The ATP-grasp domain-containing protein from Actinomycetes poses a mixed chemical problem. The site targeted here centers on a helix with a greasy face, which calls for nonpolar side chains. Around it lie loops and strands rich in charge, where a binder must match positive with negative and avoid stranding polar groups. A small protein has to satisfy both regions at once.

Everything below, structures and outcomes alike, was computed by a model rather than measured at the bench, and whether any of these designs really binds is unknown.

Target sequence: MEEFLDGELRTLETLGDGRTLHVLGAFRTELSPPPHFIEERLHLLPAPPPQPHTDQVLAQLRALGVGFGVCHTEYVVQGDRARLIEVNYRAIGDQCDLVLAELLGIPLFEHILRTHLGEPLPDDLGARTDGRVRMEYVMADRAGRLASAPPASVTERDGVRLDYRPLRGIGEEHPLHRTNRDFLGVLRATGTDQARIDAAVARFLAAHRWEIV

Starting binder: RRFPDASPEQLLELIESFFGRDFDAGRRMVREGLDERAAELLKALIRRFVALAADNPELLERFERSVDEMAEESPEIARELREEFEEARRRR

Backbone model:
């Protein structure tokens, strides 16, 4: 028994029309330390997502009668086993759904709406291009007013596109919720090389400061 | 055998994902004025939700609270969605 193996936290994003359950993508999730376990970063997994875990998740969804609609499924991987944590009947949030729509190159949200109205999905739901994505969320560590933060930016360097977007305005005052409501901004790093992506994120975080007073 | 159709709970969860206070893609699409086709699809989804939730007042009340929260940020969109909801309730 692997009592203390935490295993890797992942998500599987699916859309089904009752005939075919399409895999939109999968993420690996990294959480903040205890006690809050806030999702601090997500990494888009390669297309297609790793096996045998993806097939195991799909089989479990089918056994639960899930095959219709958009679903965001959380699961844990330990070795060759995938165990479901939670099935949510919505798209993944926190801009990860926007990343999926862009990579698939389709009107994803129109497809989601039409499917929930009973319309079949096209057989070809689009082909995801190769690429790595890292979503990095910058968290407030205290209550107060945001006095300074980097502005929105998009840069391209060393094959990495780094898109930073503020999620809290300068001058806004907020309590500390210990949830994703504490996000000050989000970095979306895209490229083909994970090490270069990680380096770009690290450089951005080191070069900037978020000040709450 | 086909997978089951969406339940009223599933439809409500999807609709609420478009109204969320966080930066979900659905909420941004509604706030930024979805193209006319997407807006009509969302209204059709609300009509289907109301039809399926007819004998579940708790779900109907939950929808109303979600629209009220939307009204703080997008009062014009909230009004349109509320009108669709109320018309759908009258038609059943």

On the target, F109, I112, L113 and L117 supply much of the greasy helix surface, with H116 among them and E110 and R114 adding charge. F68 offers another nonpolar patch, and the loop from R90 to Q95 lies to one side. The starting binder was a 92-residue minibinder. Its first helix placed L11, L14 and F18 against the target helix, and its third helix added L41, L42 and L45. Each candidate below changed the current lead, meaning the best predicted design up to that point.

## F3Q and R48V

The first candidate carried two mutations at opposite edges of the interface. In the starting binder, F3 sat in the N-terminal loop against the target's G18, while R48, on the third helix, lay along L117.

Predicted binding was reduced, so the starting design remained the current lead. The model could not settle on a reliable placement for this candidate, which leaves no new contacts to interpret. Valine may be too short to replace arginine's reach toward L117, but the pair does not show which mutation mattered more.

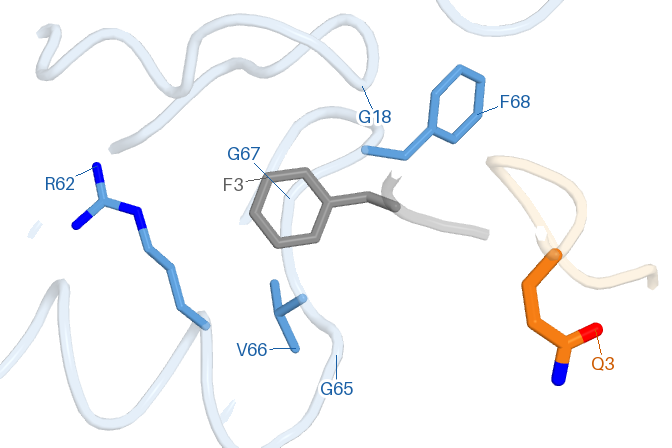
Close-up of F3Q, with the old side chain in gray, the new one in orange and target residues including G18 and F68 in blue, the variant being laid onto the earlier pose. Only one of the repeated predictions is pictured each time, with dashes for its possible hydrogen bonds; the text follows the consensus of the predictions, so the two can differ.

## R28Q and A44P

R28, on the second helix, came near the target's Q95 and L98 without making much contact. A44, on the third helix, rested against L117.

Predicted binding was essentially unchanged, and neither mutation was carried forward. Q28 now lay against L98, and P44 kept the contact with L117. The whole binder shifted: P4 gained F68 and H116, while L11 lost H116 and L14 lost I112. These gains and losses may simply have offset one another.

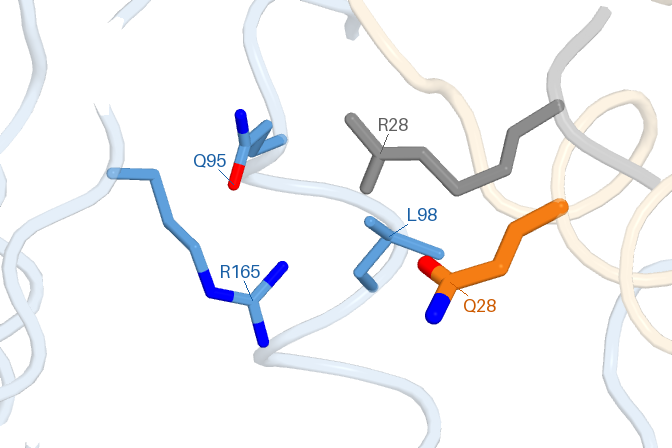
Close-up of R28Q beside target residues Q95, L98 and R165.

## Q10W

This candidate tested a single mutation on the first helix. Q10 had been close to the target's Y89 but had little contact with it.

The result was a poorer predicted binder, and Q10 stayed in the current lead. W10 did stack up contact with Y89, yet the binder's A6 lost its place against F68, and R21 moved close to R181, another positive charge. The likely inference is that tryptophan's bulk disturbed its surroundings by more than its own contact repaid.

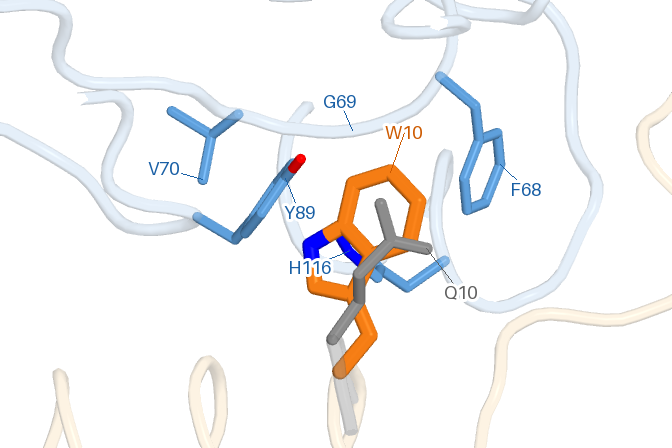
Close-up of Q10W near target residues F68, Y89 and H116.

## A38G and L45R

Both mutations fell on the third helix. A38 only skimmed the target's L113, whereas L45 was buried against L113, H116 and L117.

Predicted binding was reduced by a large margin, and the current lead did not change. No dependable pose emerged, so the new contacts cannot be read. A plausible reason is that R45 put a positive charge where leucine had met largely nonpolar neighbors, although A38G may have contributed too.

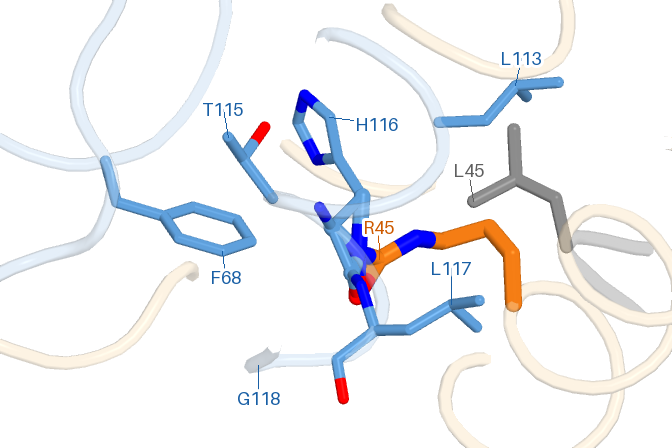
Close-up of L45R against target residues L113, H116 and L117.

## L14M and F18Y

Two first-helix residues facing the greasy surface were changed together. L14 touched the target's I112 and H116, and F18 touched L113.

The model saw no real difference: predicted binding was unchanged, and the current lead kept L14 and F18. M14 held on to both of its predecessor's partners, while Y18 exchanged L113 for F109. Methionine is still nonpolar and tyrosine still aromatic, which may be why the surface accepted them.

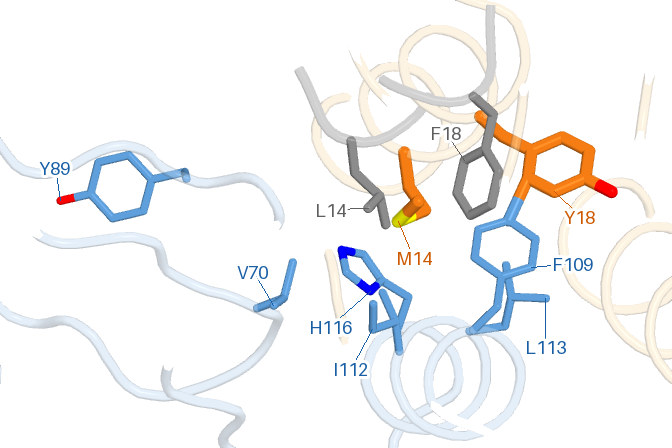
Close-up of L14M and F18Y over target residues F109, I112, L113 and H116.

## P4R and M29L

P4, in the N-terminal loop, was near the target's F68 but scarcely in contact. M29, on the second helix, packed against F109.

Predicted binding improved, and both mutations were carried into a new current lead. R4 made only light contact with D17, F68, T115 and G118, and L29 kept F109. Less helpfully, the binder's D35 came close to E110, placing two negative charges near each other. One inference is that R4's positive charge suits the neighborhood of negatively charged D17, but the pair leaves the credit undivided.

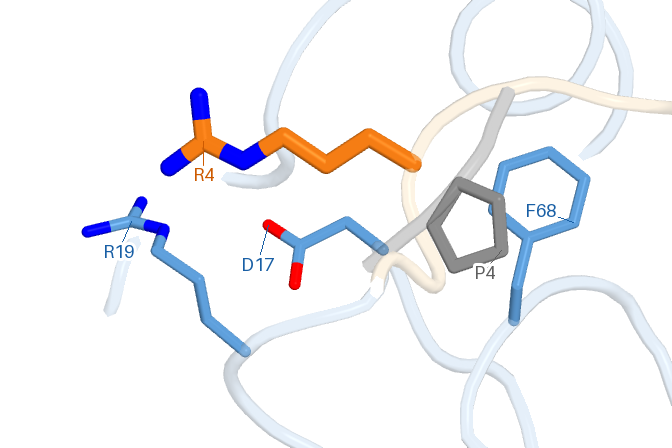
Close-up of P4R near target residues D17, R19 and F68, with the old binder laid onto the new pose.

## D5Q and A44E

In the current lead, D5 lay near F68 with little contact, and A44 packed against L117.

This candidate was a better predicted binder, so Q5 and E44 both joined the current lead. Q5 now brushed L117 and G118, and E44 stayed on L117. Nearby, L14 added L113 to its contacts and F18 added I112. Glutamate's longer side chain may cover L117 more fully than alanine did, though the gain cannot be assigned to either mutation alone.

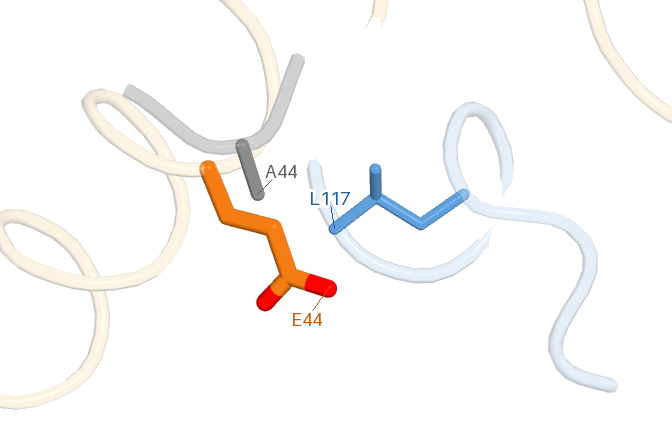
Close-up of A44E against target residue L117.

## F18R and R28S

F18 was packed against the target's I112 and L113. R28 touched L98 while sitting near two like charges, R165 and R188.

Predicted binding fell sharply, and both mutations were dropped. R18 formed a salt bridge with D97 and packed against F109, but S28 had no lasting contact. The pose moved as well, costing Q10 its contact with F68 and L14 its contact with L113. It seems the new salt bridge did not make up for the lost nonpolar packing, although R28S clouds the comparison.

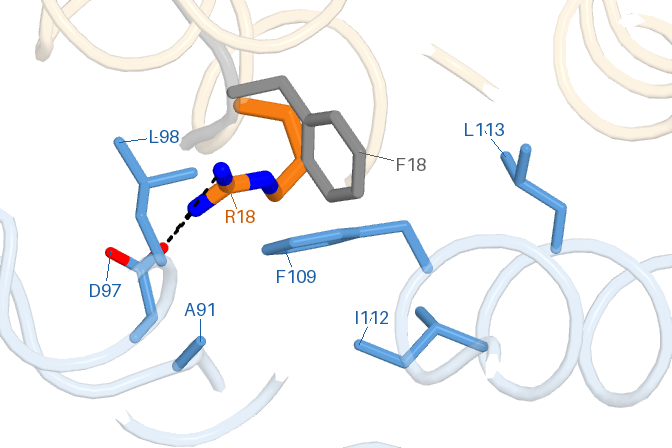
Close-up of F18R among target residues D97, F109, I112 and L113.

## F3P, Q10E and R37E

Three mutations came together here. F3 packed against R19 and P120 and shared a backbone-to-backbone hydrogen bond with G118. Q10 lay on F68. R37, on the third helix, packed against E110 but was also near the positive charge of R114.

Predicted binding was improved, and all three mutations entered the current lead. P3 now packed against G118, E10 stayed on F68, and E37 kept E110 while forming a salt bridge with R114. R4 gained G18, whereas D22 lost a backbone hydrogen bond with D94. Reversing the charge at position 37 is a likely contributor, since it turned a repulsion with R114 into an attraction, but no candidate tested it alone.

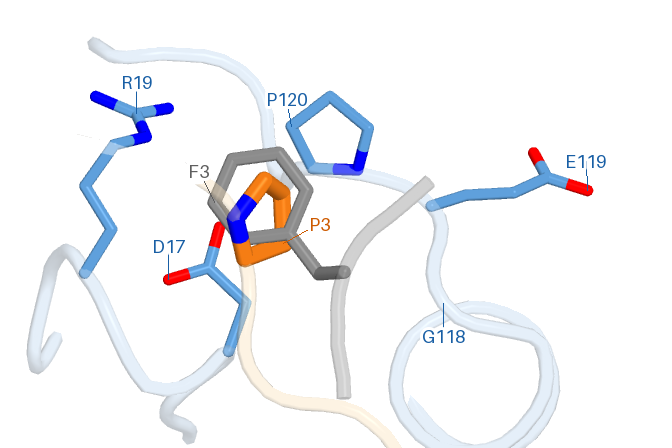
Close-up of F3P beside target residues R19, G118, E119 and P120.

## R4L and L14Y

R4 now rested on G18 and F68. L14 was in the thick of the greasy surface, touching I112, L113 and H116.

The outcome was a much poorer predicted binder, and the current lead stood. The model gave no trustworthy pose, so what L4 and Y14 touched is unknown. Tyrosine is larger than leucine and carries a polar group, which may suit this crowded nonpolar spot badly, but losing R4's charge could also have counted.

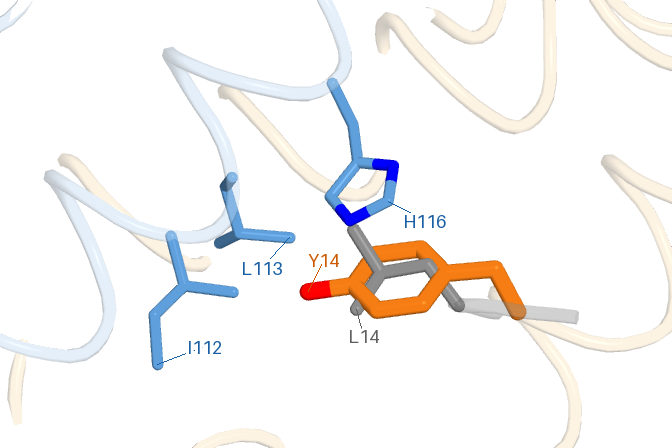
Close-up of L14Y at target residues I112, L113 and H116.

## R4A, D24Q and A38L

R4 was again changed, from its position on G18 and F68. D24, on the second helix, had no lasting contact with the target, and A38 lay close to E110 and L113 with little packing.

Predicted binding was reduced, and none of the three mutations was kept. A4 barely reached F68, and Q24 found nothing steady. L38 packed against F109, E110 and L113, but E10 lost F68, L14 lost I112 and L41 lost L117. The larger leucine may have gained its contacts at its neighbors' expense, though the loss of R4 is tangled up in the same result.

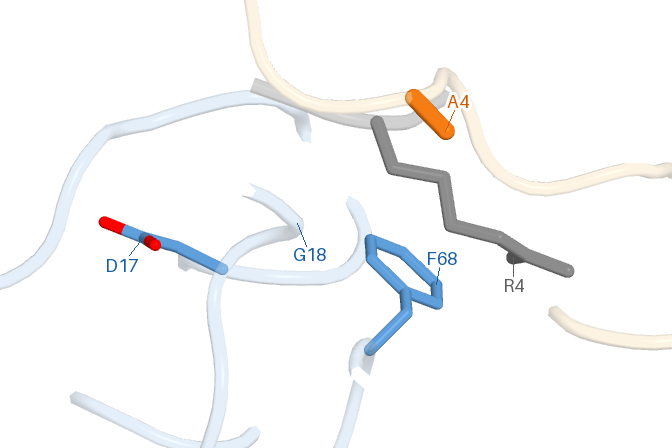
Close-up of R4A near target residues D17, G18 and F68.

## S17M

This candidate changed only S17, a first-helix residue that came near the target's R90 without properly packing against it.

Predicted binding improved, and M17 was carried forward. It packed against R90 and A91. D22 regained its backbone hydrogen bond with D94, and F23 added I92, while R4 gave up G18. Because the mutation stood alone, the gain belongs to it. Methionine's longer, nonpolar side chain probably covers this loop better than small, polar serine.

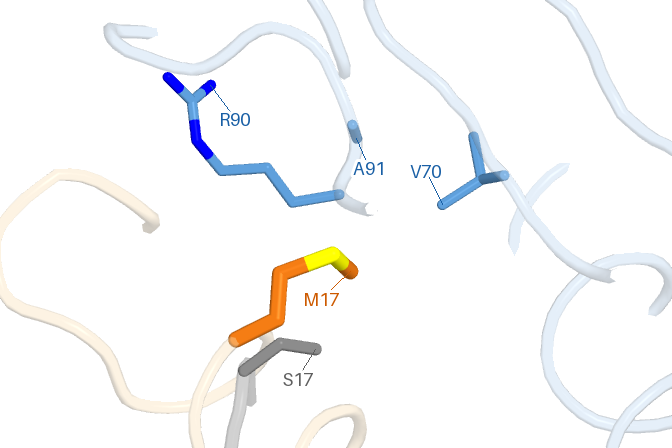
Close-up of S17M over target residues R90 and A91.

## Q5H and D24I

Q5 lay beside G118, and D24 beside Q95 and L98, both with only slight contact.

This was a poorer predicted binder, and the current lead retained Q5 and D24. H5 stayed near G118, but I24 had no stable partner. L45 gained L117, while D22 lost its backbone hydrogen bond with D94 and F23 came away from R90 and A91. Isoleucine may have offered a nonpolar side chain with nothing nonpolar to meet, but the histidine's share is unclear.

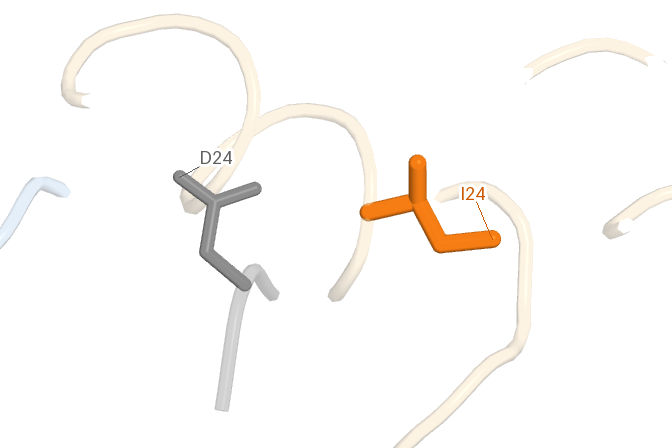
Close-up of D24I, with the old binder laid onto the new pose and no target residue near enough to be drawn.

## R1Y and L34W

R1, at the very start of the binder, packed against the target's R19. L34, in the loop before the third helix, packed against F109.

Predicted binding was reduced, so both original residues remained. Y1 preserved the contact with R19, but W34 lost F109. F23 shifted onto F109, leaving R90 and I92, and M17 lost A91. Tryptophan may be too large for leucine's place, although the paired mutation prevents a firm verdict.

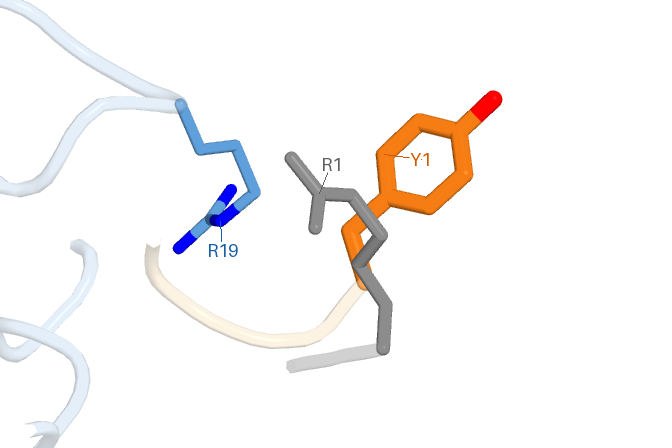
Close-up of R1Y beside target residue R19.

## R4N, E10W and D24I

R4 and E10 both packed against F68, while D24 stayed near Q95 and L98.

Predicted binding was greatly reduced, and all three mutations were discarded. N4 and I24 had no steady contacts. W10 reached F68, Y89 and H116, yet P3 lost E119 and P120, and A6 lost F68. E37 also came near the like charge of E110, although L45 gained L117. Tryptophan's size again may have pushed neighbors away, but three simultaneous mutations cannot be separated.

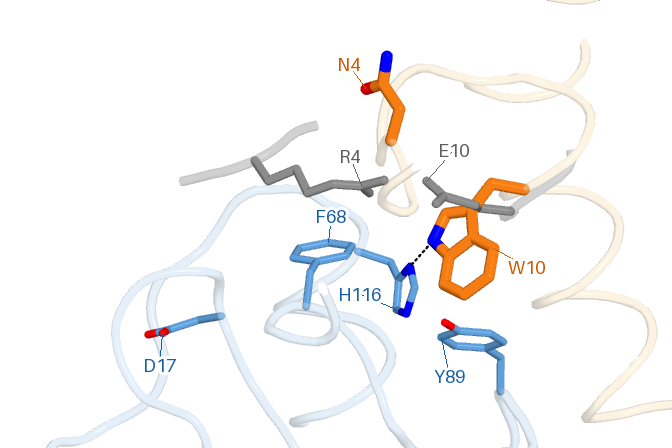
Close-up of E10W and R4N around target residues D17, F68, Y89 and H116.

## D22L

D22, in the loop between the first two helices, shared a backbone-to-backbone hydrogen bond with D94 and made another hydrogen bond to N180. Its negative charge also sat close to that of D94.

This single mutation made a far poorer predicted binder, and D22 was retained. L22 had no lasting contact with the target. M17 also lost A91, and F23 lost R90. Leucine's side chain cannot form hydrogen bonds, so losing the link to N180 is a likely part of the cost.

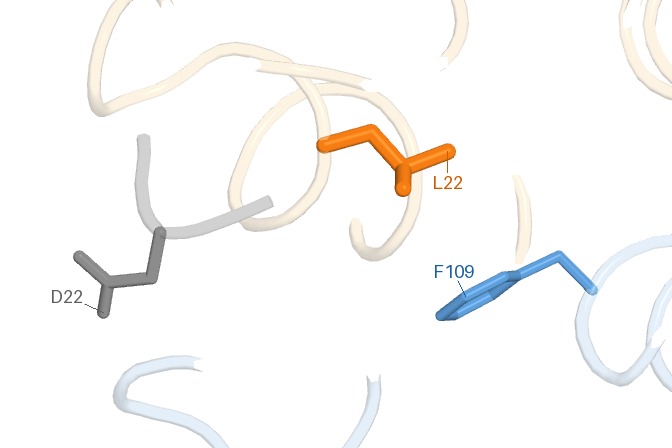
Close-up of D22L, with target residue F109 drawn and the old binder laid onto the new pose.

## The final design

The best predicted design was therefore the lead established by S17M. It combined F3P, P4R, D5Q, Q10E, S17M, M29L, R37E and A44E, and its predicted binding was far better than the starting binder's.

Final binder: RRPRQASPEELLELIEMFFGRDFDAGRRLVREGLDEEAAELLKELIRRFVALAADNPELLERFERSVDEMAEESPEIARELREEFEEARRRR

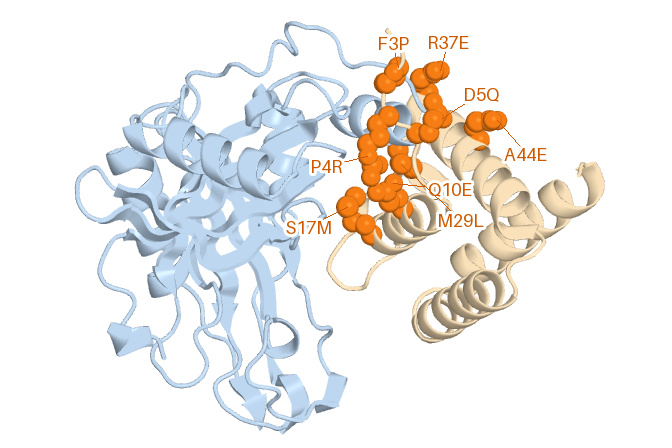
The whole final complex, with the target in pale blue, the binder in pale orange and the side chains that differ from the start shown as orange spheres.

## What this target wants from a binder

The predictions favor a nonpolar core against the target's helix. L11, L14, F18, L41 and L42 carry much of it, meeting F109, I112, L113, H116 and L117. Position 14 tolerated methionine, and position 18 tolerated tyrosine, when the two were changed together. Candidates with Y14, R18 or R45 fared much worse, though each had a second mutation. Caution is wise before adding charge or polar bulk here.

The clearest single-residue lessons lie beside this core. A long, nonpolar methionine at position 17 is favored over serine against R90 and A91. Aspartate is favored over leucine at position 22, where it bonds with D94 and N180.

At the edges, charge should match its surroundings. E37 pairs with R114, and R4 lies on F68 near D17; each arrived in an improved candidate. Replacing R4 with leucine, alanine or asparagine always accompanied a decline, but never as the only mutation. Position 44 is more forgiving: alanine, proline and glutamate all kept contact with L117.

Finally, more contact at one residue is not enough. W10 touched more of the target, but it was predicted to be worse alone and again in combination. Near F68, the predictions favor glutamine or glutamate at position 10, leaving room for A6 to pack.